Researcher: The target's only tryptophan sits on a strand, at a site formed by strands and a glutamate-rich helix. The protein is a HicB family antitoxin of a type II toxin-antitoxin system, from a Candidatus Woesearchaeota archaeon, possibly just one domain of it.

The target sequence is MAKELILTVIVKKEQGGYSSWCPELDVASQGDSVEEAKINLKEAVECHVETMVEQGDIDLLLDMLGITKEQLKKKFIIPESFSGTFDIALSI

The starting design, a 73-residue minibinder, is SRRALNRLRRIVLRLIRFYRPYFTEDEFRRIFEAVADLDDLRKLRDLADIFNRAVRDGDYRDLGRELEAVLAQ

Computed backbone of the complex, before any changes:
């Protein structure tokens, strides 16, 4: 039975395309569109997690995600992550 | 696994192409050809991590040098 790991994606406009970033696992990707950058990031994150598991780096994976082995037993694993915005005054 | 290795190689080659403008012609050719034949999962992960750091920090100035250092190991 497959587990679901819920992760964050941040996409930024770059010169010549878009970059994407998964802050929980510090994995990055790219694309020619926002959607492509998200799809490519999902692929890169899946590969990153798979290679960590194959190389026995489970404890490191849990540490990066900020979750416990008990939380890993759940069907939906949601690392605690918070985002928001704030403003500054800009005197130009 | 071989599937993970082939997938990671493709991901890294795509990153090299995307960041093509940050390489000299000679750097690009050497790096792309070396990665295209690379069957070392640990090295492929190390190469991907260089890109991960570069994108996180918005700093691409040393891509060629860092990638070649991993490939020379």
């Amino acid at each position: 039975m497959a587990k679901e790991l819920i992760l964050t994606v941040i996409v930024k406009k770059e010169q010549g395309g878009y970059s994407s970033w998964c802050p929980e696992l510090d994995v990055a990707s790219q694309g020619d569109s926002v959607e492509e950058a998200k799809i490519n990031l999902k692929e890169a994150v899946e590969c990153h997690v798979e290679t960590m598991v194959e190389q026995g780096d489970i404890d490191l994976l849990l540490d990066m995600l900020g979750i416990t082995k008990e939380q890993l037993k759940k069907k939906f694993i949601i690392p605690e992550s918070f985002s928001g915005t704030f403003d500054i005054a800009l005197s130009i | 696994s071989r599937r993970a290795l082939n997938r990671l190689r493709r991901i890294v080659l795509r990153l090299i192409r995307f960041y093509r403008p940050y390489f000299t012609e000679d750097e690009f050719r050497r790096i792309f050809e070396a990665v295209a034949d690379l069957d070392d999962l640990r090295k492929l992960r190390d190469l991907a991590d260089i890109f991960n750091r570069a994108v996180r920090d918005g700093d691409y100035r040393d891509l060629g040098r860092e990638l070649e250092a991993v490939l020379a190991q």

Modeller: Every structure and outcome here is computed, with no experimental confirmation. Each candidate mutates the binder and is compared with the working design, the best so far.

Researcher: Would you expect R42→Q, in the binder's third helix, to help it engage the target?

Modeller: No, predicted engagement seems unaffected. Glutamine stays polar while giving up the charge, but neither this candidate nor the starting design has a reliable placement on the target, so there are no contacts to compare.

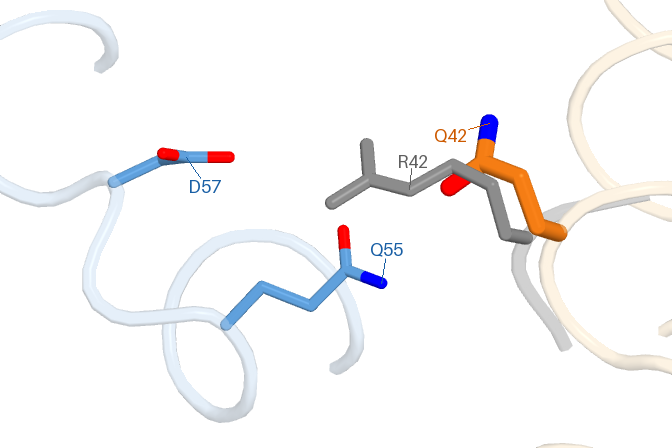
R42→Q near target Q55 and D57, with the old side chain gray, the new one orange and target residues blue. Each close-up shows one of several predicted models, with close polar atoms joined by dashes; some don't hold up in repeat predictions, and the text doesn't count them.

Researcher: Does L47→A, in the same helix, strengthen the modelled hold?

Modeller: No, predicted binding stays roughly where it was. The alanine has no consistent contact with the target, and losing leucine's bulk brings no evident cost or gain.

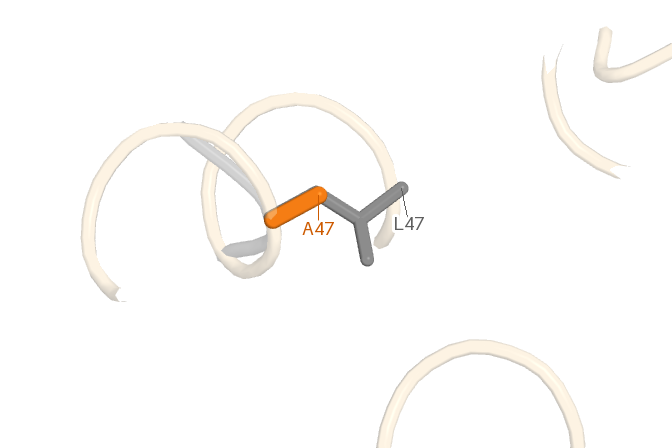
L47→A, with no target residue near enough to draw.

Researcher: Does R10→Q, in the binder's first helix, favour binding or disfavour it?

Modeller: Neither, the prediction suggests. A positive charge goes, but with the placement uncertain before and after, I cannot say what it was touching.

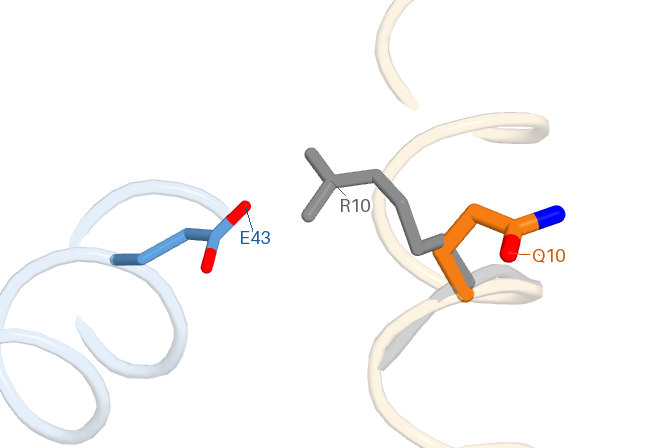
R10→Q with target E43.

Researcher: Should R56→H, in the third helix, help engagement?

Modeller: No, it is predicted to hinder it. Histidine is shorter and mostly uncharged, so arginine's reach or charge may matter here. That is an inference, since neither version docks reliably.

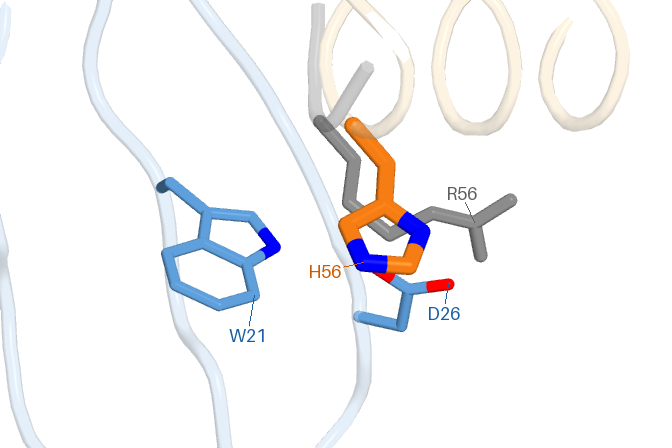
R56→H with target W21 and D26.

Researcher: Does R14→H, in the first helix, tighten the modelled hold?

Modeller: No, predicted binding gets weaker. Again there are no dependable contacts, though losing a long, positive side chain could plausibly hurt against an acidic target.

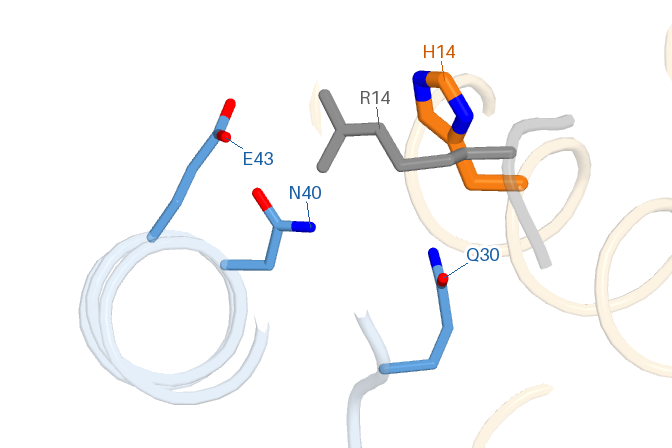
R14→H with target Q30, N40 and E43.

Researcher: Is R10→K favoured or disfavoured?

Modeller: Neither, in the prediction. Lysine keeps the charge that glutamine removed, yet fares much the same, and the placement remains unresolved.

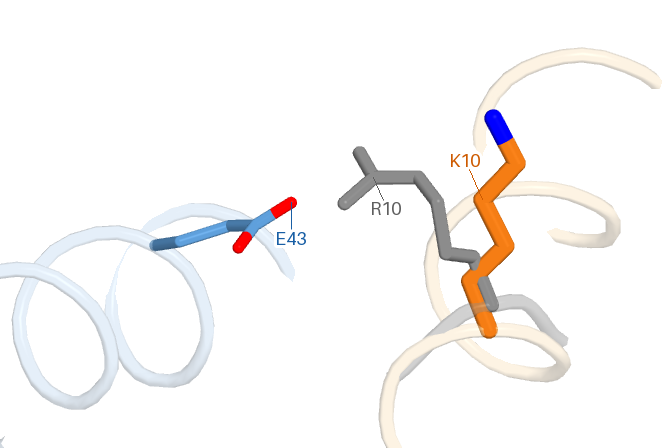
R10→K with target E43.

Researcher: Would you expect R10→N to help?

Modeller: No, modelled engagement seems unchanged. Even a short, neutral amide is tolerated, though a binder with no settled placement may conceal this position's preferences. The starting sequence is still the working design.

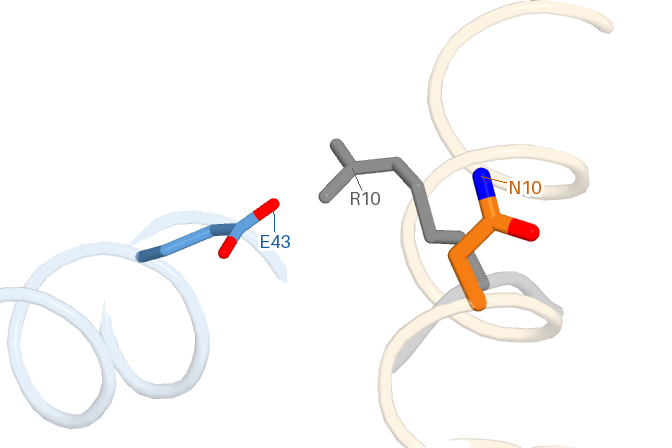
R10→N with target E43.

Researcher: Does Y19→F, in the first helix, strengthen the computed hold?

Modeller: Yes, it strengthens predicted binding, and this candidate becomes the working design. The ring stays and only its hydroxyl goes. The binder's F19 makes no lasting contact with the target, so contacts do not explain the gain. An indirect effect on how the binder packs is possible.

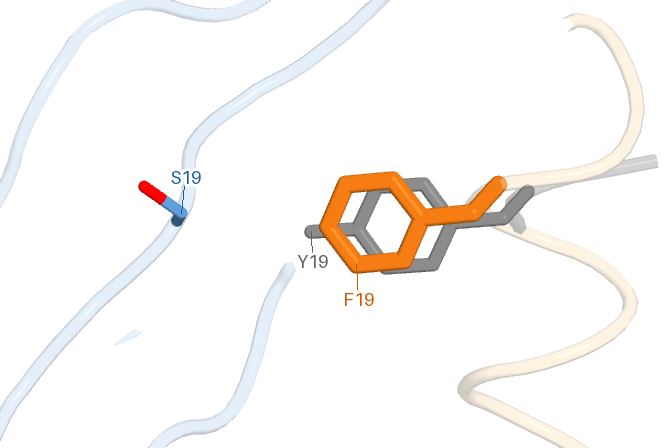
Y19→F with target S19.

Researcher: Does A4→L, near the start of that helix, favour binding or disfavour it?

Modeller: The prediction favours it, and it is carried forward with F19. Alanine rested against target E50 alone, whereas leucine also reaches T51 and E54. Even glutamates have nonpolar carbons behind their charged tips, and covering more of that surface probably helps.

Elsewhere, binder R7 trades a hydrogen bond to the backbone of target E43 for a salt bridge with its side chain, and binder R14 stops packing against target Q30.

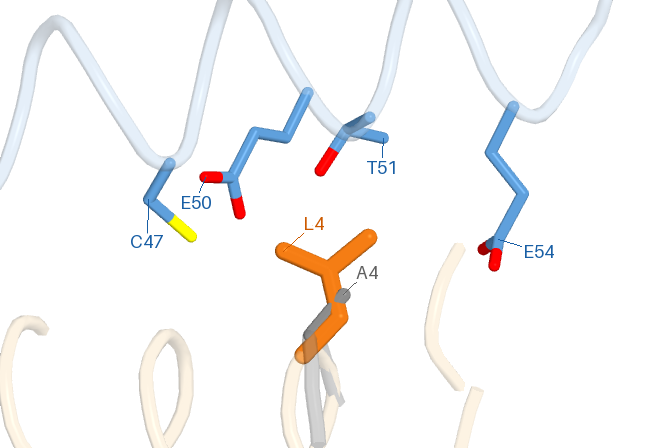
A4→L with target C47, E50, T51 and E54.

Researcher: Would you expect N52→A, in the third helix, to help engagement?

Modeller: Yes, it should help, by the prediction, and it joins the working design. Asparagine hydrogen-bonded to the backbone of target D26 and A28 and packed against D26 and V27. Alanine keeps only the packing.

Meanwhile, binder L41 gains packing on target T51 and binder R45 gains a salt bridge with target D57, while binder Y60 loses packing on target E14. Perhaps the smaller, helix-friendly residue lets the helix seat better, outweighing the lost hydrogen bonds.

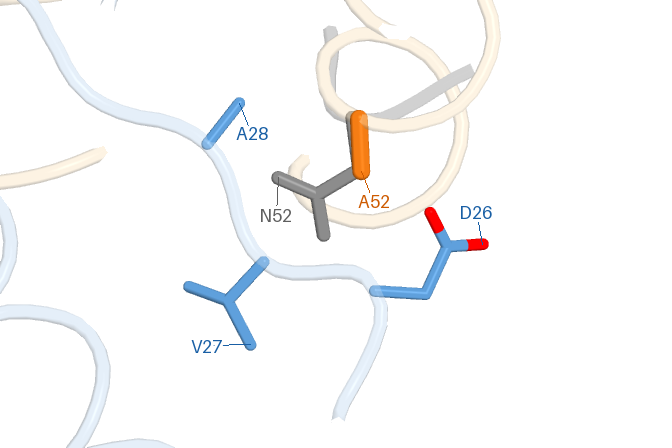
N52→A with target D26, V27 and A28.

Researcher: Does R45→Q, in the same helix, strengthen the modelled hold?

Modeller: No, predicted binding is about level, so arginine stays. It packs on target T51, hydrogen-bonds to Q55 and pairs with D57. Glutamine keeps the T51 contact and replaces the others with packing and a hydrogen bond at target H48. The new partner may compensate for those lost.

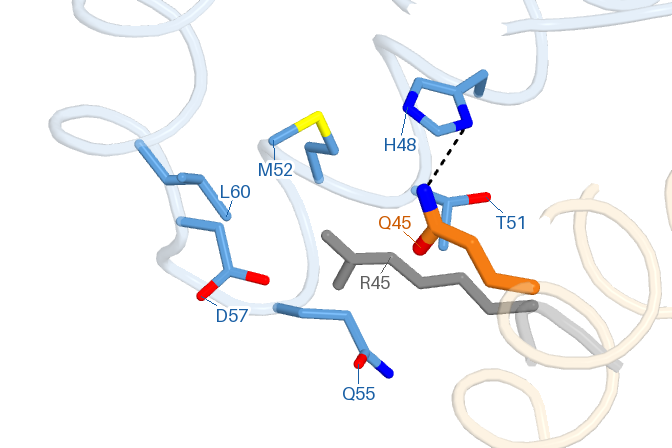
R45→Q with target H48, T51, Q55 and D57.

Researcher: Is R42→T favoured or disfavoured?

Modeller: Neither, the model suggests. Arginine only grazes target Q55 and D57, while threonine hydrogen-bonds to Q55. A bond at the edge of an interface competes with water, which may be why it adds so little.

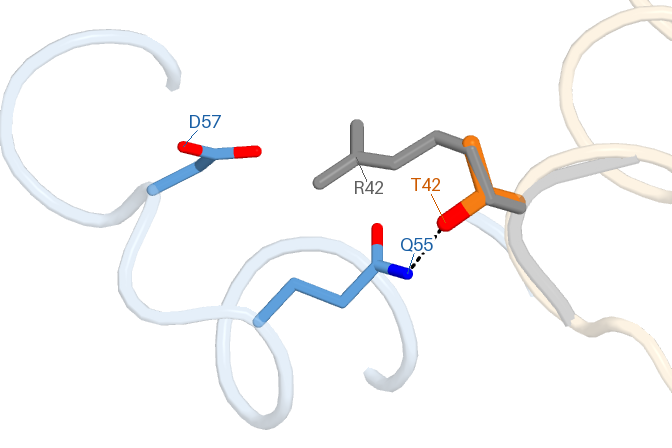
R42→T with target Q55 and D57.

Researcher: Should R30→E, in the binder's second helix, help engagement?

Modeller: No, predicted engagement seems unaffected. Neither side chain stays in touch with the target, which probably explains why even reversing the charge goes unnoticed.

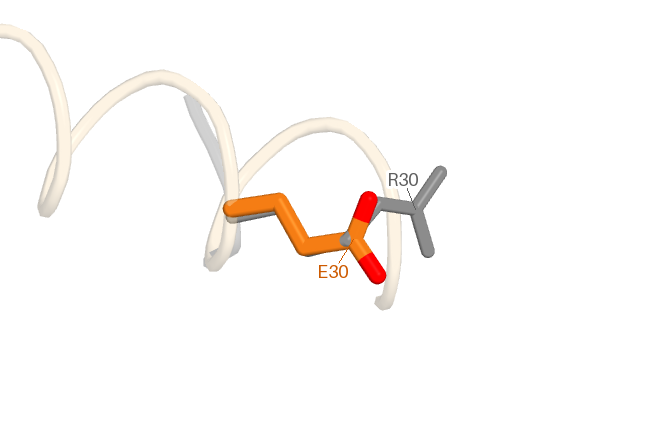
R30→E, with no target residue within drawing range.

Researcher: Does Y60→F, in the loop after the third helix, firm up the computed hold?

Modeller: No, predicted binding stays much as it was. Tyrosine's hydroxyl hydrogen-bonds to target E14, whereas phenylalanine merely brushes that residue. The bond appears dispensable, but with no gain from removing it, tyrosine remains.

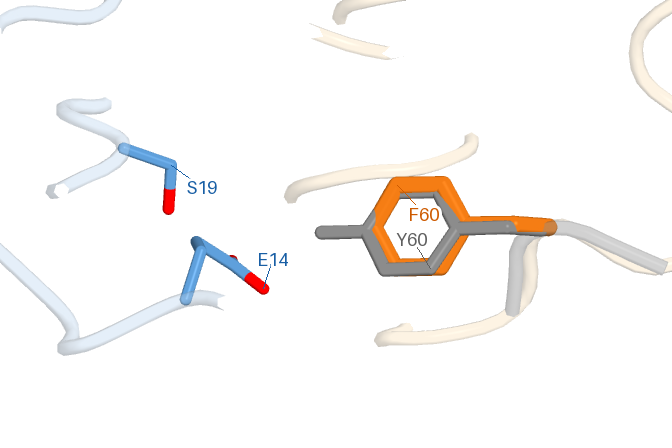
Y60→F with target E14 and S19.

Researcher: Does G58→E, in that loop, favour binding or disfavour it?

Modeller: Neither, as computed. Glycine hardly reaches target K12, while glutamate packs against it and forms a salt bridge. However, binder V55 loses its backbone hydrogen bond to the same lysine, so the changes may cancel. Glycine stays.

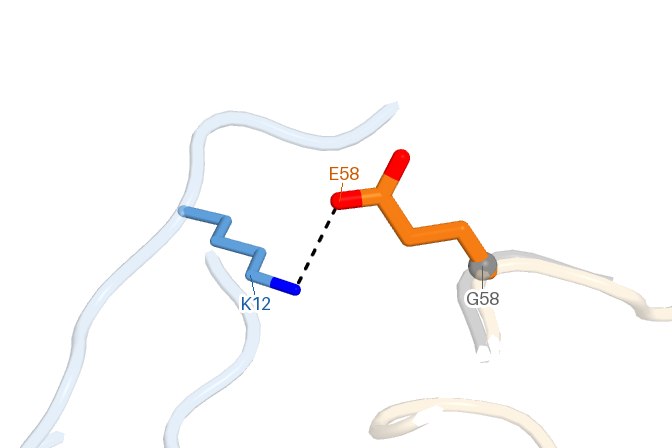
G58→E with target K12.

Researcher: Would you expect R42→M to help?

Modeller: No, modelled engagement looks the same. Methionine turns arginine's glancing contact into packing against target Q55, but binder R45 loses its hydrogen bond to that residue. It may simply be an even exchange.

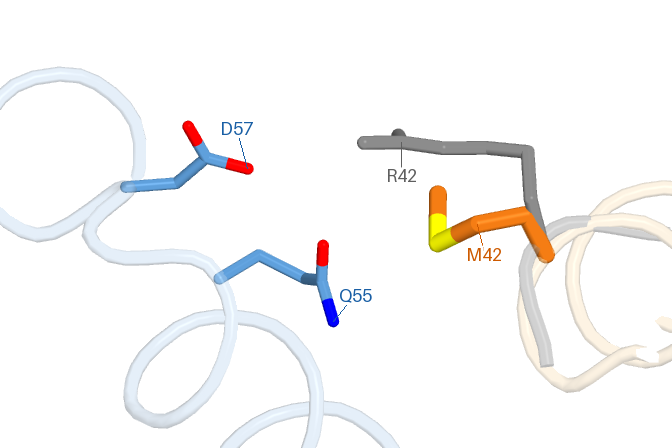
R42→M with target Q55 and D57.

Researcher: Does R42→Y strengthen the modelled hold?

Modeller: No, predicted binding again stays about level. The ring packs on target Q55, where arginine made only slight contact. With glutamine, threonine, methionine and tyrosine all tolerated, this position seems to contribute little.

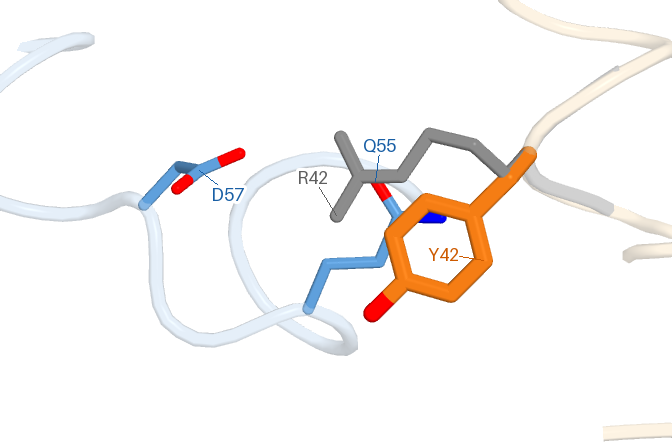
R42→Y with target Q55 and D57.

Researcher: Which design comes out best overall?

Modeller: The one combining Y19→F, A4→L and N52→A. Its predicted binding is far better than the starting design's, and its modelled interface is confident.

Its sequence is SRRLLNRLRRIVLRLIRFFRPYFTEDEFRRIFEAVADLDDLRKLRDLADIFARAVRDGDYRDLGRELEAVLAQ

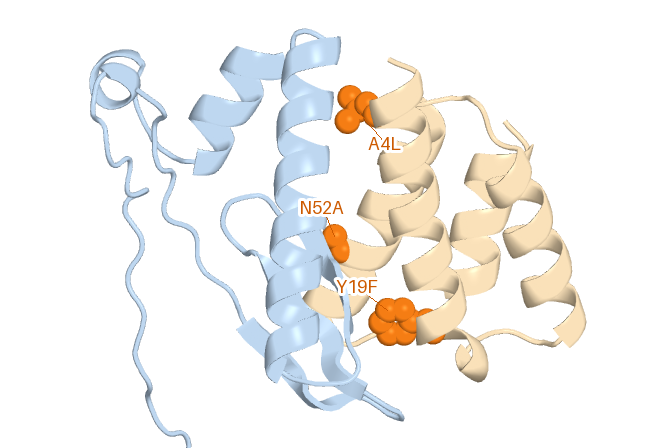
The final complex, with the target pale blue, the binder pale orange and the side chains that differ from the start as orange spheres.

Researcher: So what does this target want from a binder?

Modeller: The predictions favour a first helix with nonpolar packing flanked by positive charge. Binder L4, L8 and I11 gather around target C47, and leucine suits position 4 better than alanine. Binder R3, R7, R10 and R14 form salt bridges along target E43, E46 and E50. Further along, binder L15 rests on target S29, and binder F18 lies against target E14, G17, Y18 and Q30. Phenylalanine is preferred to tyrosine at binder position 19, for reasons the contacts leave open.

On the third helix, they favour small alanine over asparagine at position 52, against target D26 and V27. Binder V55 packs on target S19 and A28, and binder L41 and R45 meet target T51. Binder R56 lies against the tryptophan, W21, while pairing with target D26, which suits a long side chain with a charged tip.

The predictions argue against histidine at binder positions 14 and 56. Both losses arose before the placement settled, so broken salt bridges are only a plausible explanation, and the tolerance at position 10 carries the same doubt. Binder positions 30 and 42 look permissive, and rearranging polar contacts at 45, 58 or 60 brings no clear gain. What the predictions favour is leucine at 4, phenylalanine at 19 and alanine at 52, with arginines 14 and 56 kept facing the target's acidic residues.